# Recognizing a charged helical face on a DUF4398 protein

How can a small protein grip a helix whose hydrophobic patch is hemmed in by charges? It must cover the patch while giving the neighboring arginines and glutamates either a partner or access to water. This was the problem posed by a DUF4398 domain-containing protein from Nitrogeniibacter, here paired with an 83-residue minibinder. All structures and outcomes below came from prediction rather than measurement and may not reflect real binding.

Target sequence: MAFPLRSLCLTTCLAASFGTLAQQDSSAELRAQAKAIRDAAEATYRQTSYHCYDKFLVNACLEDAKLVHINQVKEARRLEARANRIDRGKRIKAMEARLRKVENRPEAATVTPVASPTTPAPRPADTEQ

Starting binder sequence: SPAPSFEEFLRFIAYLYHRYGDDEEMMAKHLTAFLRGQNIEDAVIDAMVQYMLENVRAGPMDDQNIRDMAEDLYRVMMRYRRQ

Predicted complex (target, then binder):
Amino acid sequence: MAFPLRSLCLTTCLAASFGTLAQQDSSAELRAQAKAIRDAAEATYRQTSYHCYDKFLVNACLEDAKLVHINQVKEARRLEARANRIDRGKRIKAMEARLRKVENRPEAATVTPVASPTTPAPRPADTEQ
Amino acid sequence: SPAPSFEEFLRFIAYLYHRYGDDEEMMAKHLTAFLRGQNIEDAVIDAMVQYMLENVRAGPMDDQNIRDMAEDLYRVMMRYRRQ
């Protein structure tokens, strides 16, 4: 009779945790992600550039490190721009809410937007004349 | 005075951002003076100035972000402008 030793299987629980991704990142998450990318890019660039002097082709090594750094900074900028678009959407809604308060005041008759179909607006088609 | 074109207005907004982006009081002062010249009521101006300041406080803006903000401000200016 062999003594069965229980083999511990620990591989299953972590996979379930990693399978759930957020559907939508907040602007704060995007900015934190961009900061993490910038910080890692700076550290990597410094370390890679330092080690280039141990290579046979030092100048090619340094040029490659610079190109990688530029591309990482571009990625961080793309995330920041996306965060700005999200936050701009919120700020537009806030501005529109303030304007609705102006229109709903007892004095709104002096501020009510005027749209006149008989008066040409500055639109692309109107500017051709 | 006639309303500026969008491109003239964009140039003005970009100028305010680049010149006064670190000086909210001066940026608000210049935008307010311009919008008063367009016959826009002060309560509307305050909403527009607040919008610009909120965009600037959110962080650095690239050229497309500045253009988008200028488009939003231009639409409101043209909507509320009294002639």

The target's Ile92, Met95, Leu99 and Val102 formed a nonpolar stripe, bordered by Arg88, Arg91, Arg98, Glu96 and Glu103. The binder laid helices 3 and 4 against it. Each step changed the baseline, the best design so far, which at first was the starting binder. Changed residues always belong to the binder.

## Step 1. Arg79→Trp

Arg79, in helix 4, formed a salt bridge with the target's Glu103 and rested against Pro113. With Arg79→Trp, the binder was predicted to bind as before, and the baseline stood. The tryptophan only grazed the target's Val114, while a shift in pose brought the binder's Pro60 against target Glu80, and its Asp62 and Asn65 against target Ala81. The bridge was apparently either dispensable or offset by these contacts.

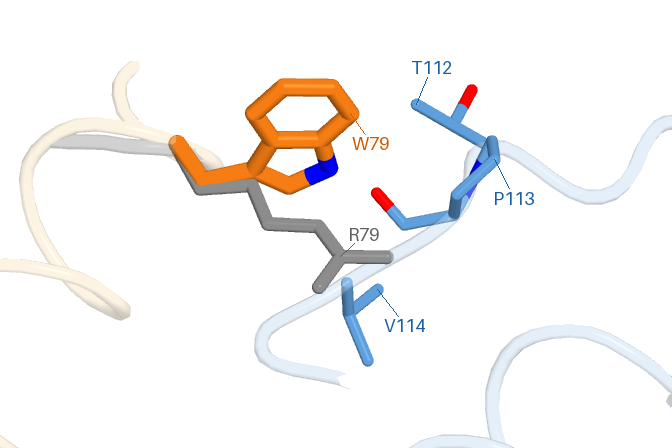
Arg79→Trp near the target's Thr112, Pro113 and Val114, with the old side chain gray, the new one orange and target residues blue. Throughout, dashed lines are the polar contacts of just the one model drawn; the discussion ignores those that don't recur across predictions.

## Step 2. Ala47→Lys + Tyr51→Leu

In helix 3, Ala47 lay against the target's Arg98 and Leu99, and Tyr51 against Arg91, Ile92 and Met95. The variant was predicted to underperform the baseline by a wide margin and was dropped. It could not be placed reliably on the target. Lysine may have been repelled by Arg98, and leucine may have covered less of the stripe than the ring did, but the two effects could not be separated.

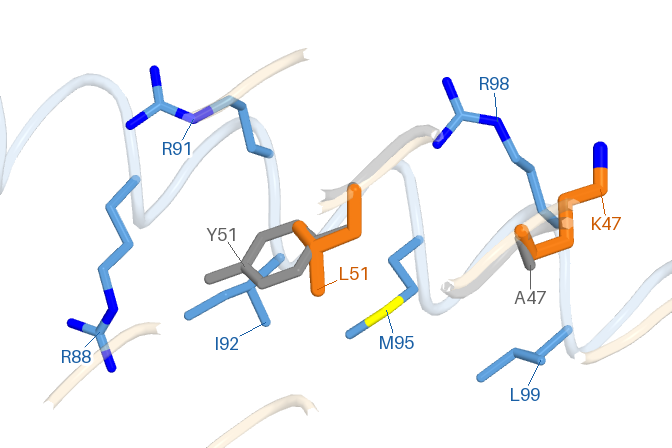
Ala47→Lys + Tyr51→Leu overlaid on the earlier pose, with the target's Arg91, Ile92, Met95, Arg98 and Leu99.

## Step 3. Arg82→Lys

Arg82, in the binder's C-terminal tail, had no lasting contact with the target. The variant's predicted engagement remained steady, leaving the baseline in place. Lysine found no partner either, as might be expected of a charge-preserving change outside the interface.

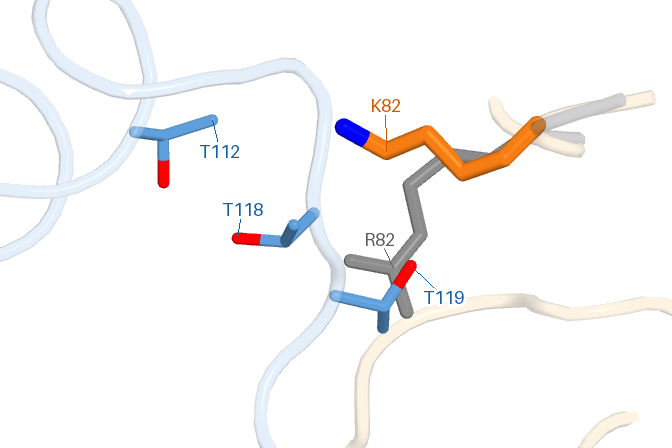
Arg82→Lys with the target's Thr112, Thr118 and Thr119.

## Step 4. Val44→Tyr + Ala47→Phe

In helix 3, Val44 touched the target's Leu99, and Ala47 touched Arg98 and Leu99. The variant's affinity was estimated to be close to that of the baseline, which was retained.

Both rings reached the target's Val102 as well as the old partners, and Tyr44 also met Glu103. The pose moved: the binder's Asp68 replaced Asp72 in bridging to target Arg88, its Arg75 paired with target Glu96, and its Gln50 left target Arg98. There was room for bulk, but the rearrangement seemed to trade some contacts for others.

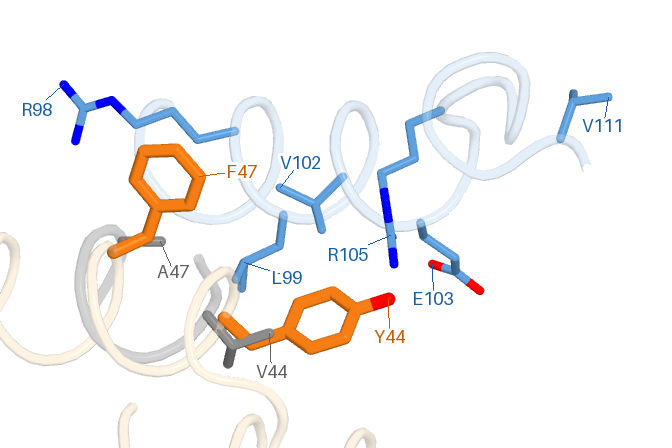
Val44→Tyr + Ala47→Phe with the target's Arg98, Leu99, Val102 and Glu103.

## Step 5. Met78→Ile + Tyr80→Phe

In helix 4, Met78 made no regular contact, whereas Tyr80 lay against the target's Leu99, Glu103 and Val111 and hydrogen-bonded to Glu103. Predicted affinity was maintained, and neither change was adopted. Ile78 stayed clear of the target. In a shifted pose, Phe80 kept its packing against Leu99 and Glu103 but lost Val111 and the hydrogen bond, suggesting that the hydroxyl contributed little.

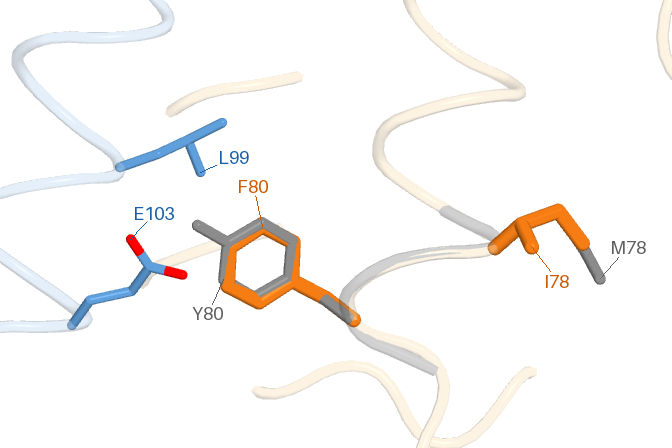
Met78→Ile + Tyr80→Phe with the target's Leu99 and Glu103.

## Step 6. Glu41→Leu + Asp68→Phe

Glu41, in the loop before helix 3, bridged to the target's Arg105 and touched Val111; Asp68, in helix 4, lay against Arg88. The binder was expected to bind about as readily as before, so the baseline held. Leu41 merely brushed Val111, Phe68 packed against Arg88, and the binder's Asp72 lost its bridge to that arginine as the pose moved. An aromatic ring can lie flat on a guanidinium group, which may have compensated for the lost ion pairs.

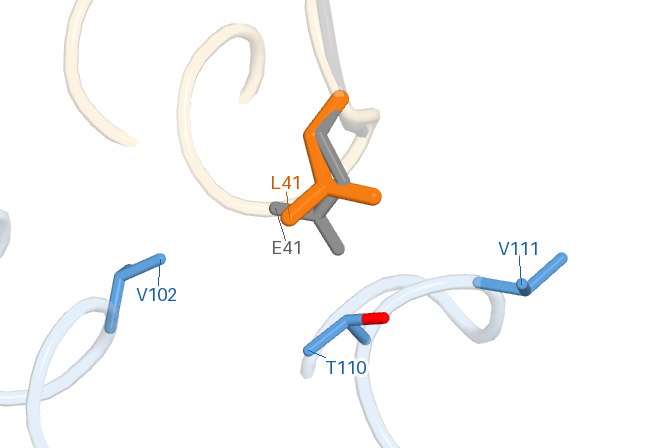
Glu41→Leu, from this pair of changes, with the target's Val102, Thr110 and Val111.

## Step 7. Tyr51→Arg + Ala58→Leu

Tyr51 covered the target's Arg91, Ile92 and Met95, while Ala58, at the end of helix 3, made a backbone hydrogen bond to Arg31. The variant was predicted to fall far short of the baseline and was discarded. No dependable complex emerged. Arginine at 51 would have put a positive charge on nonpolar surface beside Arg91. Together with step 2, this pointed to a need for the tyrosine ring, although a second change was present each time.

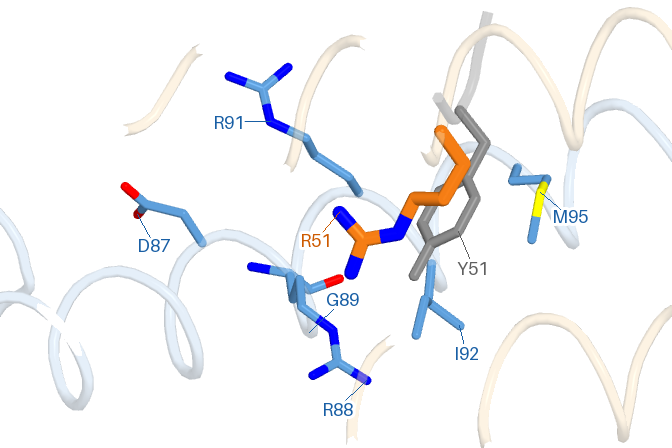
Tyr51→Arg, from this pair of changes, with the target's Arg88, Arg91, Ile92 and Met95.

## Step 8. Glu54→Asp + Tyr80→Phe

Glu54, in helix 3, lay along the target's Arg91 and bridged to Arg98; Tyr80 packed around Leu99 and hydrogen-bonded to Glu103. Modelled engagement stayed level, and the baseline was kept. The pose shifted, and the shorter Asp54 still touched Arg91 but no longer bridged to Arg98. Phe80 retained Leu99 and Glu103 as packing partners. Neither lost polar link appeared essential.

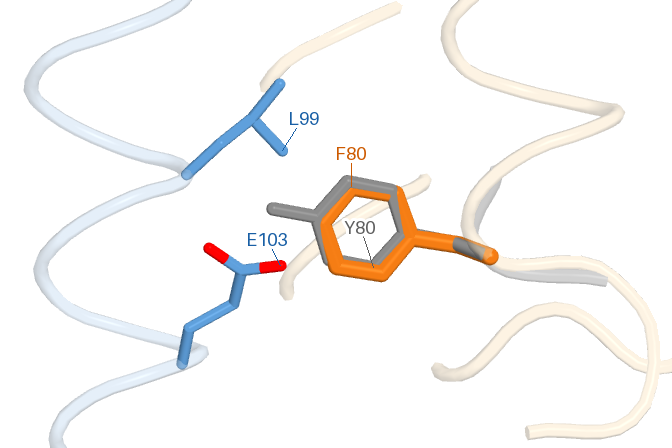
Tyr80→Phe, from this pair of changes, with the target's Leu99 and Glu103.

## Step 9. Glu41→Gln + Val76→Met

Glu41 paired with the target's Arg105 and touched Val111, and Val76, in helix 4, sat on Met95 and Leu99. Affinity was estimated to be lower than that of the baseline, and the variant was set aside. Gln41 only skimmed Val102, while Met76 kept the valine's partners. Since losing Glu41 had been tolerated in step 6, the longer, more flexible methionine was a plausible cause, but the contacts did not settle the matter.

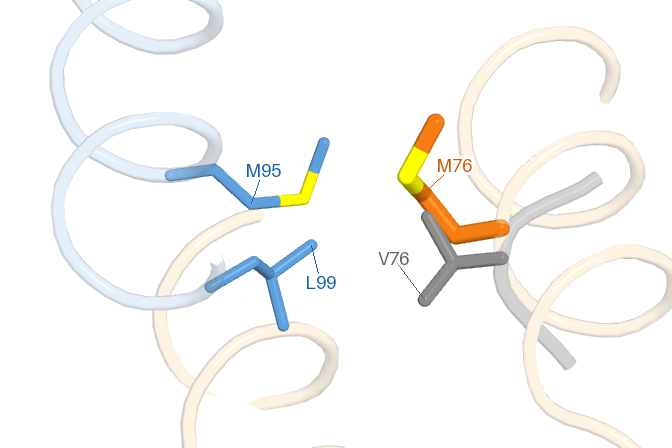
Val76→Met, from this pair of changes, with the target's Met95 and Leu99.

## Step 10. Val44→Arg

Val44 touched only the target's Leu99. Following this single change, predicted affinity increased, and the variant became the baseline.

Arg44 lay across both Leu99 and Val102, and in the shifted pose the binder's Arg79 bridged to target Glu96. Arginine's aliphatic stem can cover nonpolar surface while its charged tip stays in water, which may have suited the edge of the stripe. Reach alone was an incomplete explanation, since Tyr44 had also reached Val102, alongside Phe47, without a predicted gain.

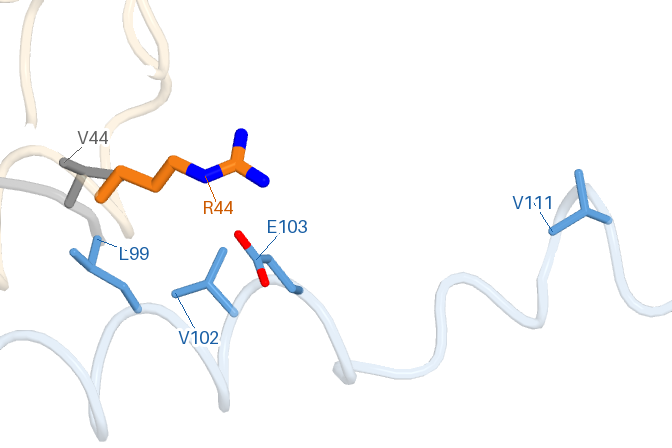
Val44→Arg with the target's Leu99, Val102, Glu103 and Val111.

## Step 11. Glu54→Asp + Arg79→Ile

Glu54 touched the target's Arg91 and bridged to Arg98, and Arg79 now paired with Glu96. The binder was predicted to bind much as before, so the step 10 baseline remained. This time Asp54 preserved both interactions, while Ile79 lost touch with the target. The Glu96 bridge therefore seemed an unlikely source of the previous gain; exposed ion pairs often do little more than repay the cost of displacing water.

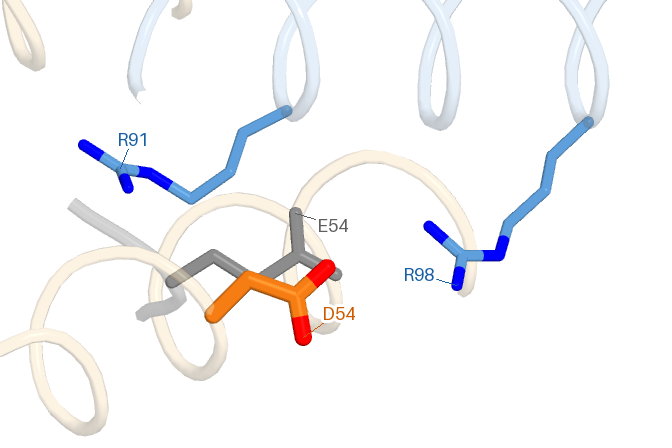
Glu54→Asp, from this pair of changes, with the target's Arg91 and Arg98.

## Step 12. Glu41→Ile + Asn65→Leu

In this baseline, Glu41 only grazed the target's Val102, and Asn65, in helix 4, had no persistent partner. The variant was predicted to outperform the baseline, and both changes were carried forward. Ile41 remained marginal, but Leu65 packed against the target's Asn84, and a shift in pose let the binder's Asp68 bridge to target Arg88. Added packing at this end of the site was a plausible reason, though neither change was tested alone.

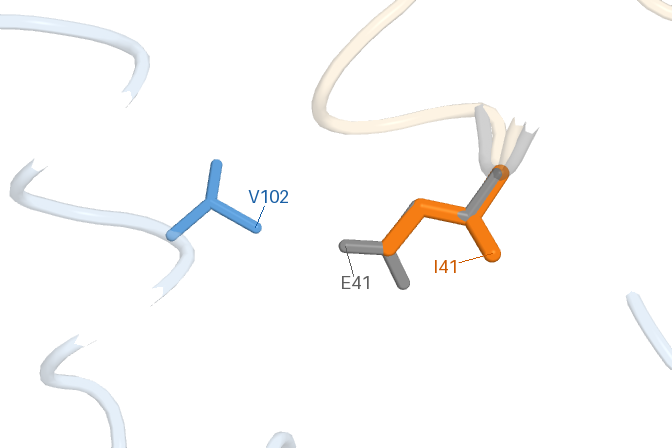
Glu41→Ile, from this pair of changes, with the target's Val102.

## Step 13. Ile41→Glu + Asn55→Trp

Ile41 brushed the target's Val102, while Asn55, in helix 3, touched and hydrogen-bonded to Arg91. Predicted engagement intensified, and this variant became the baseline, with Arg44 and Leu65 retained.

The restored Glu41 was just as peripheral. Trp55 gave up the hydrogen bond but packed against both Arg88 and Arg91, and the pose shifted, parting the binder's Arg75 from target Glu96. A broad, electron-rich indole suits arginine stems and cationic tips alike, making it the likelier contributor, although the pairing left this unproven.

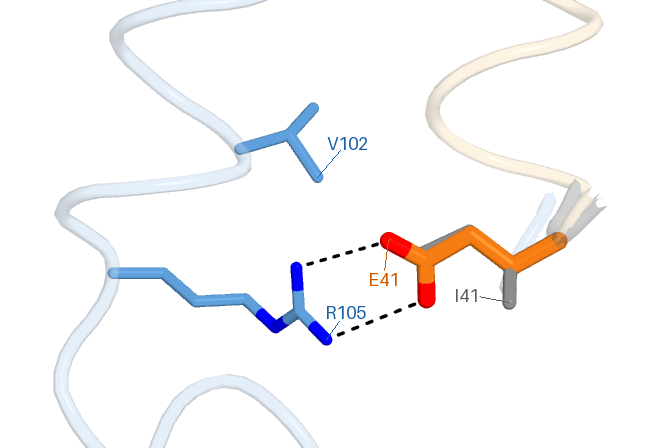
Ile41→Glu, from this pair of changes, with the target's Val102 and Arg105.

## Step 14. Gln50→Asp + Asp72→Tyr

Gln50, in helix 3, rested on the target's Arg98; Asp72, in helix 4, bridged to Arg88 and touched Ile92. Affinity was estimated to be far below that of the baseline, and the pair was rejected. The binder's position became uncertain. The Asp72 bridge had lapsed harmlessly in steps 4 and 6, so crowding by tyrosine, or aspartate's shorter reach and poorer helix propensity at 50, may have mattered more.

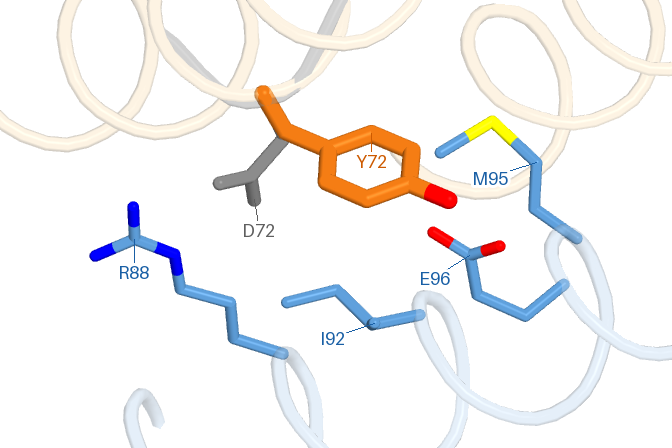
Asp72→Tyr, from this pair of changes, overlaid on the earlier pose with the target's Arg88, Ile92, Met95 and Glu96.

## Step 15. Asp46→Trp + Glu54→Tyr

Asp46, in helix 3, had no stable contact, while Glu54 lay against the target's Arg91 and paired with Arg98. Computed affinity decreased sharply, and the baseline stood. No trustworthy arrangement was found. The pair replaced acids with bulky rings on a helix facing arginines. Aspartate had been tolerated at 54 even without its bridge, so overall charge or size may have been at issue, at either position.

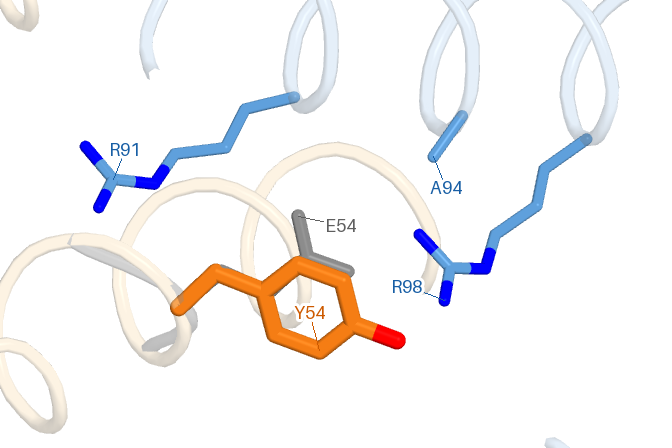
Glu54→Tyr, from this pair of changes, overlaid on the earlier pose with the target's Arg91, Ala94 and Arg98.

## Step 16. Glu41→Val

Glu41 made only glancing contact with the target's Val102. With valine there, the binder was expected to bind as before, and glutamate was kept. Val41 had no consistent partner, supporting the inference that this loop position had contributed little in steps 12 and 13.

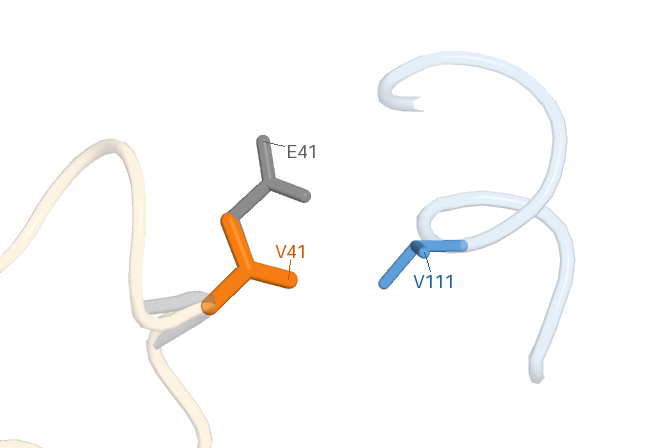
Glu41→Val with the target's Val111.

## Step 17. Ala47→Gln + Leu65→Ile

Ala47 sat against the target's Arg98 and Leu99, and Leu65 against Asn84. The variant was predicted to perform far worse than the baseline and was not kept. Its placement on the target was unreliable. Phenylalanine had been accommodated at 47 while lysine and glutamine both appeared in poor variants, hinting that polarity was less welcome there than bulk. The β-branched Ile65 might also have disturbed helix 4.

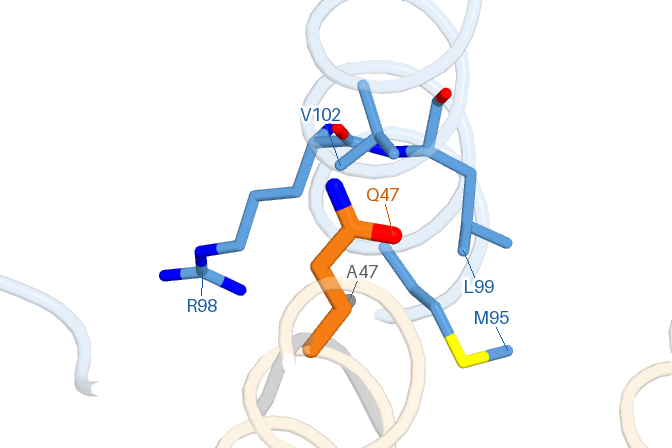
Ala47→Gln, from this pair of changes, overlaid on the earlier pose with the target's Met95, Arg98, Leu99 and Val102.

## The resulting design

The best design came from step 13 and differed from the start by Val44→Arg + Asn55→Trp + Asn65→Leu. It was predicted to bind far better than the starting binder, with a confidently modelled interface.

Final binder sequence: SPAPSFEEFLRFIAYLYHRYGDDEEMMAKHLTAFLRGQNIEDARIDAMVQYMLEWVRAGPMDDQLIRDMAEDLYRVMMRYRRQ

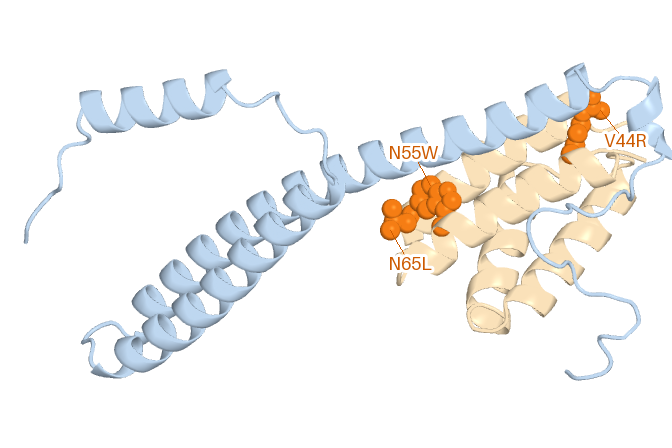
The whole final complex, with the target pale blue, the binder pale orange and side chains that differ from the start as orange spheres.

## What this target wants from a binder

The predictions favored uncharged cover for the middle of the stripe: the binder's Tyr51 over target Ile92 and Met95, compact Val76 over Met95 and Leu99, and a nonpolar residue at 47 and an aromatic ring at 80 beside Leu99. At one end, they favored the long Arg44 across target Leu99 and Val102, the only gain traced to a single change. At the other, they favored Trp55 against target Arg88 and Arg91 together with Leu65 against Asn84.

Acids complemented the target's arginines, with the binder's Glu54 facing Arg98 and its Asp68, Glu71 and Asp72 around Arg88, although individual salt bridges often seemed expendable. Binder positions 41, 79 and 82 offered little leverage.

The predictions argued against replacing Tyr51, putting long polar side chains at 47, exchanging the acids at 54 or 72 for bulky rings and, less strongly, lengthening Val76. Each of these cautions came from paired changes, so the partner change may have shared or borne the responsibility.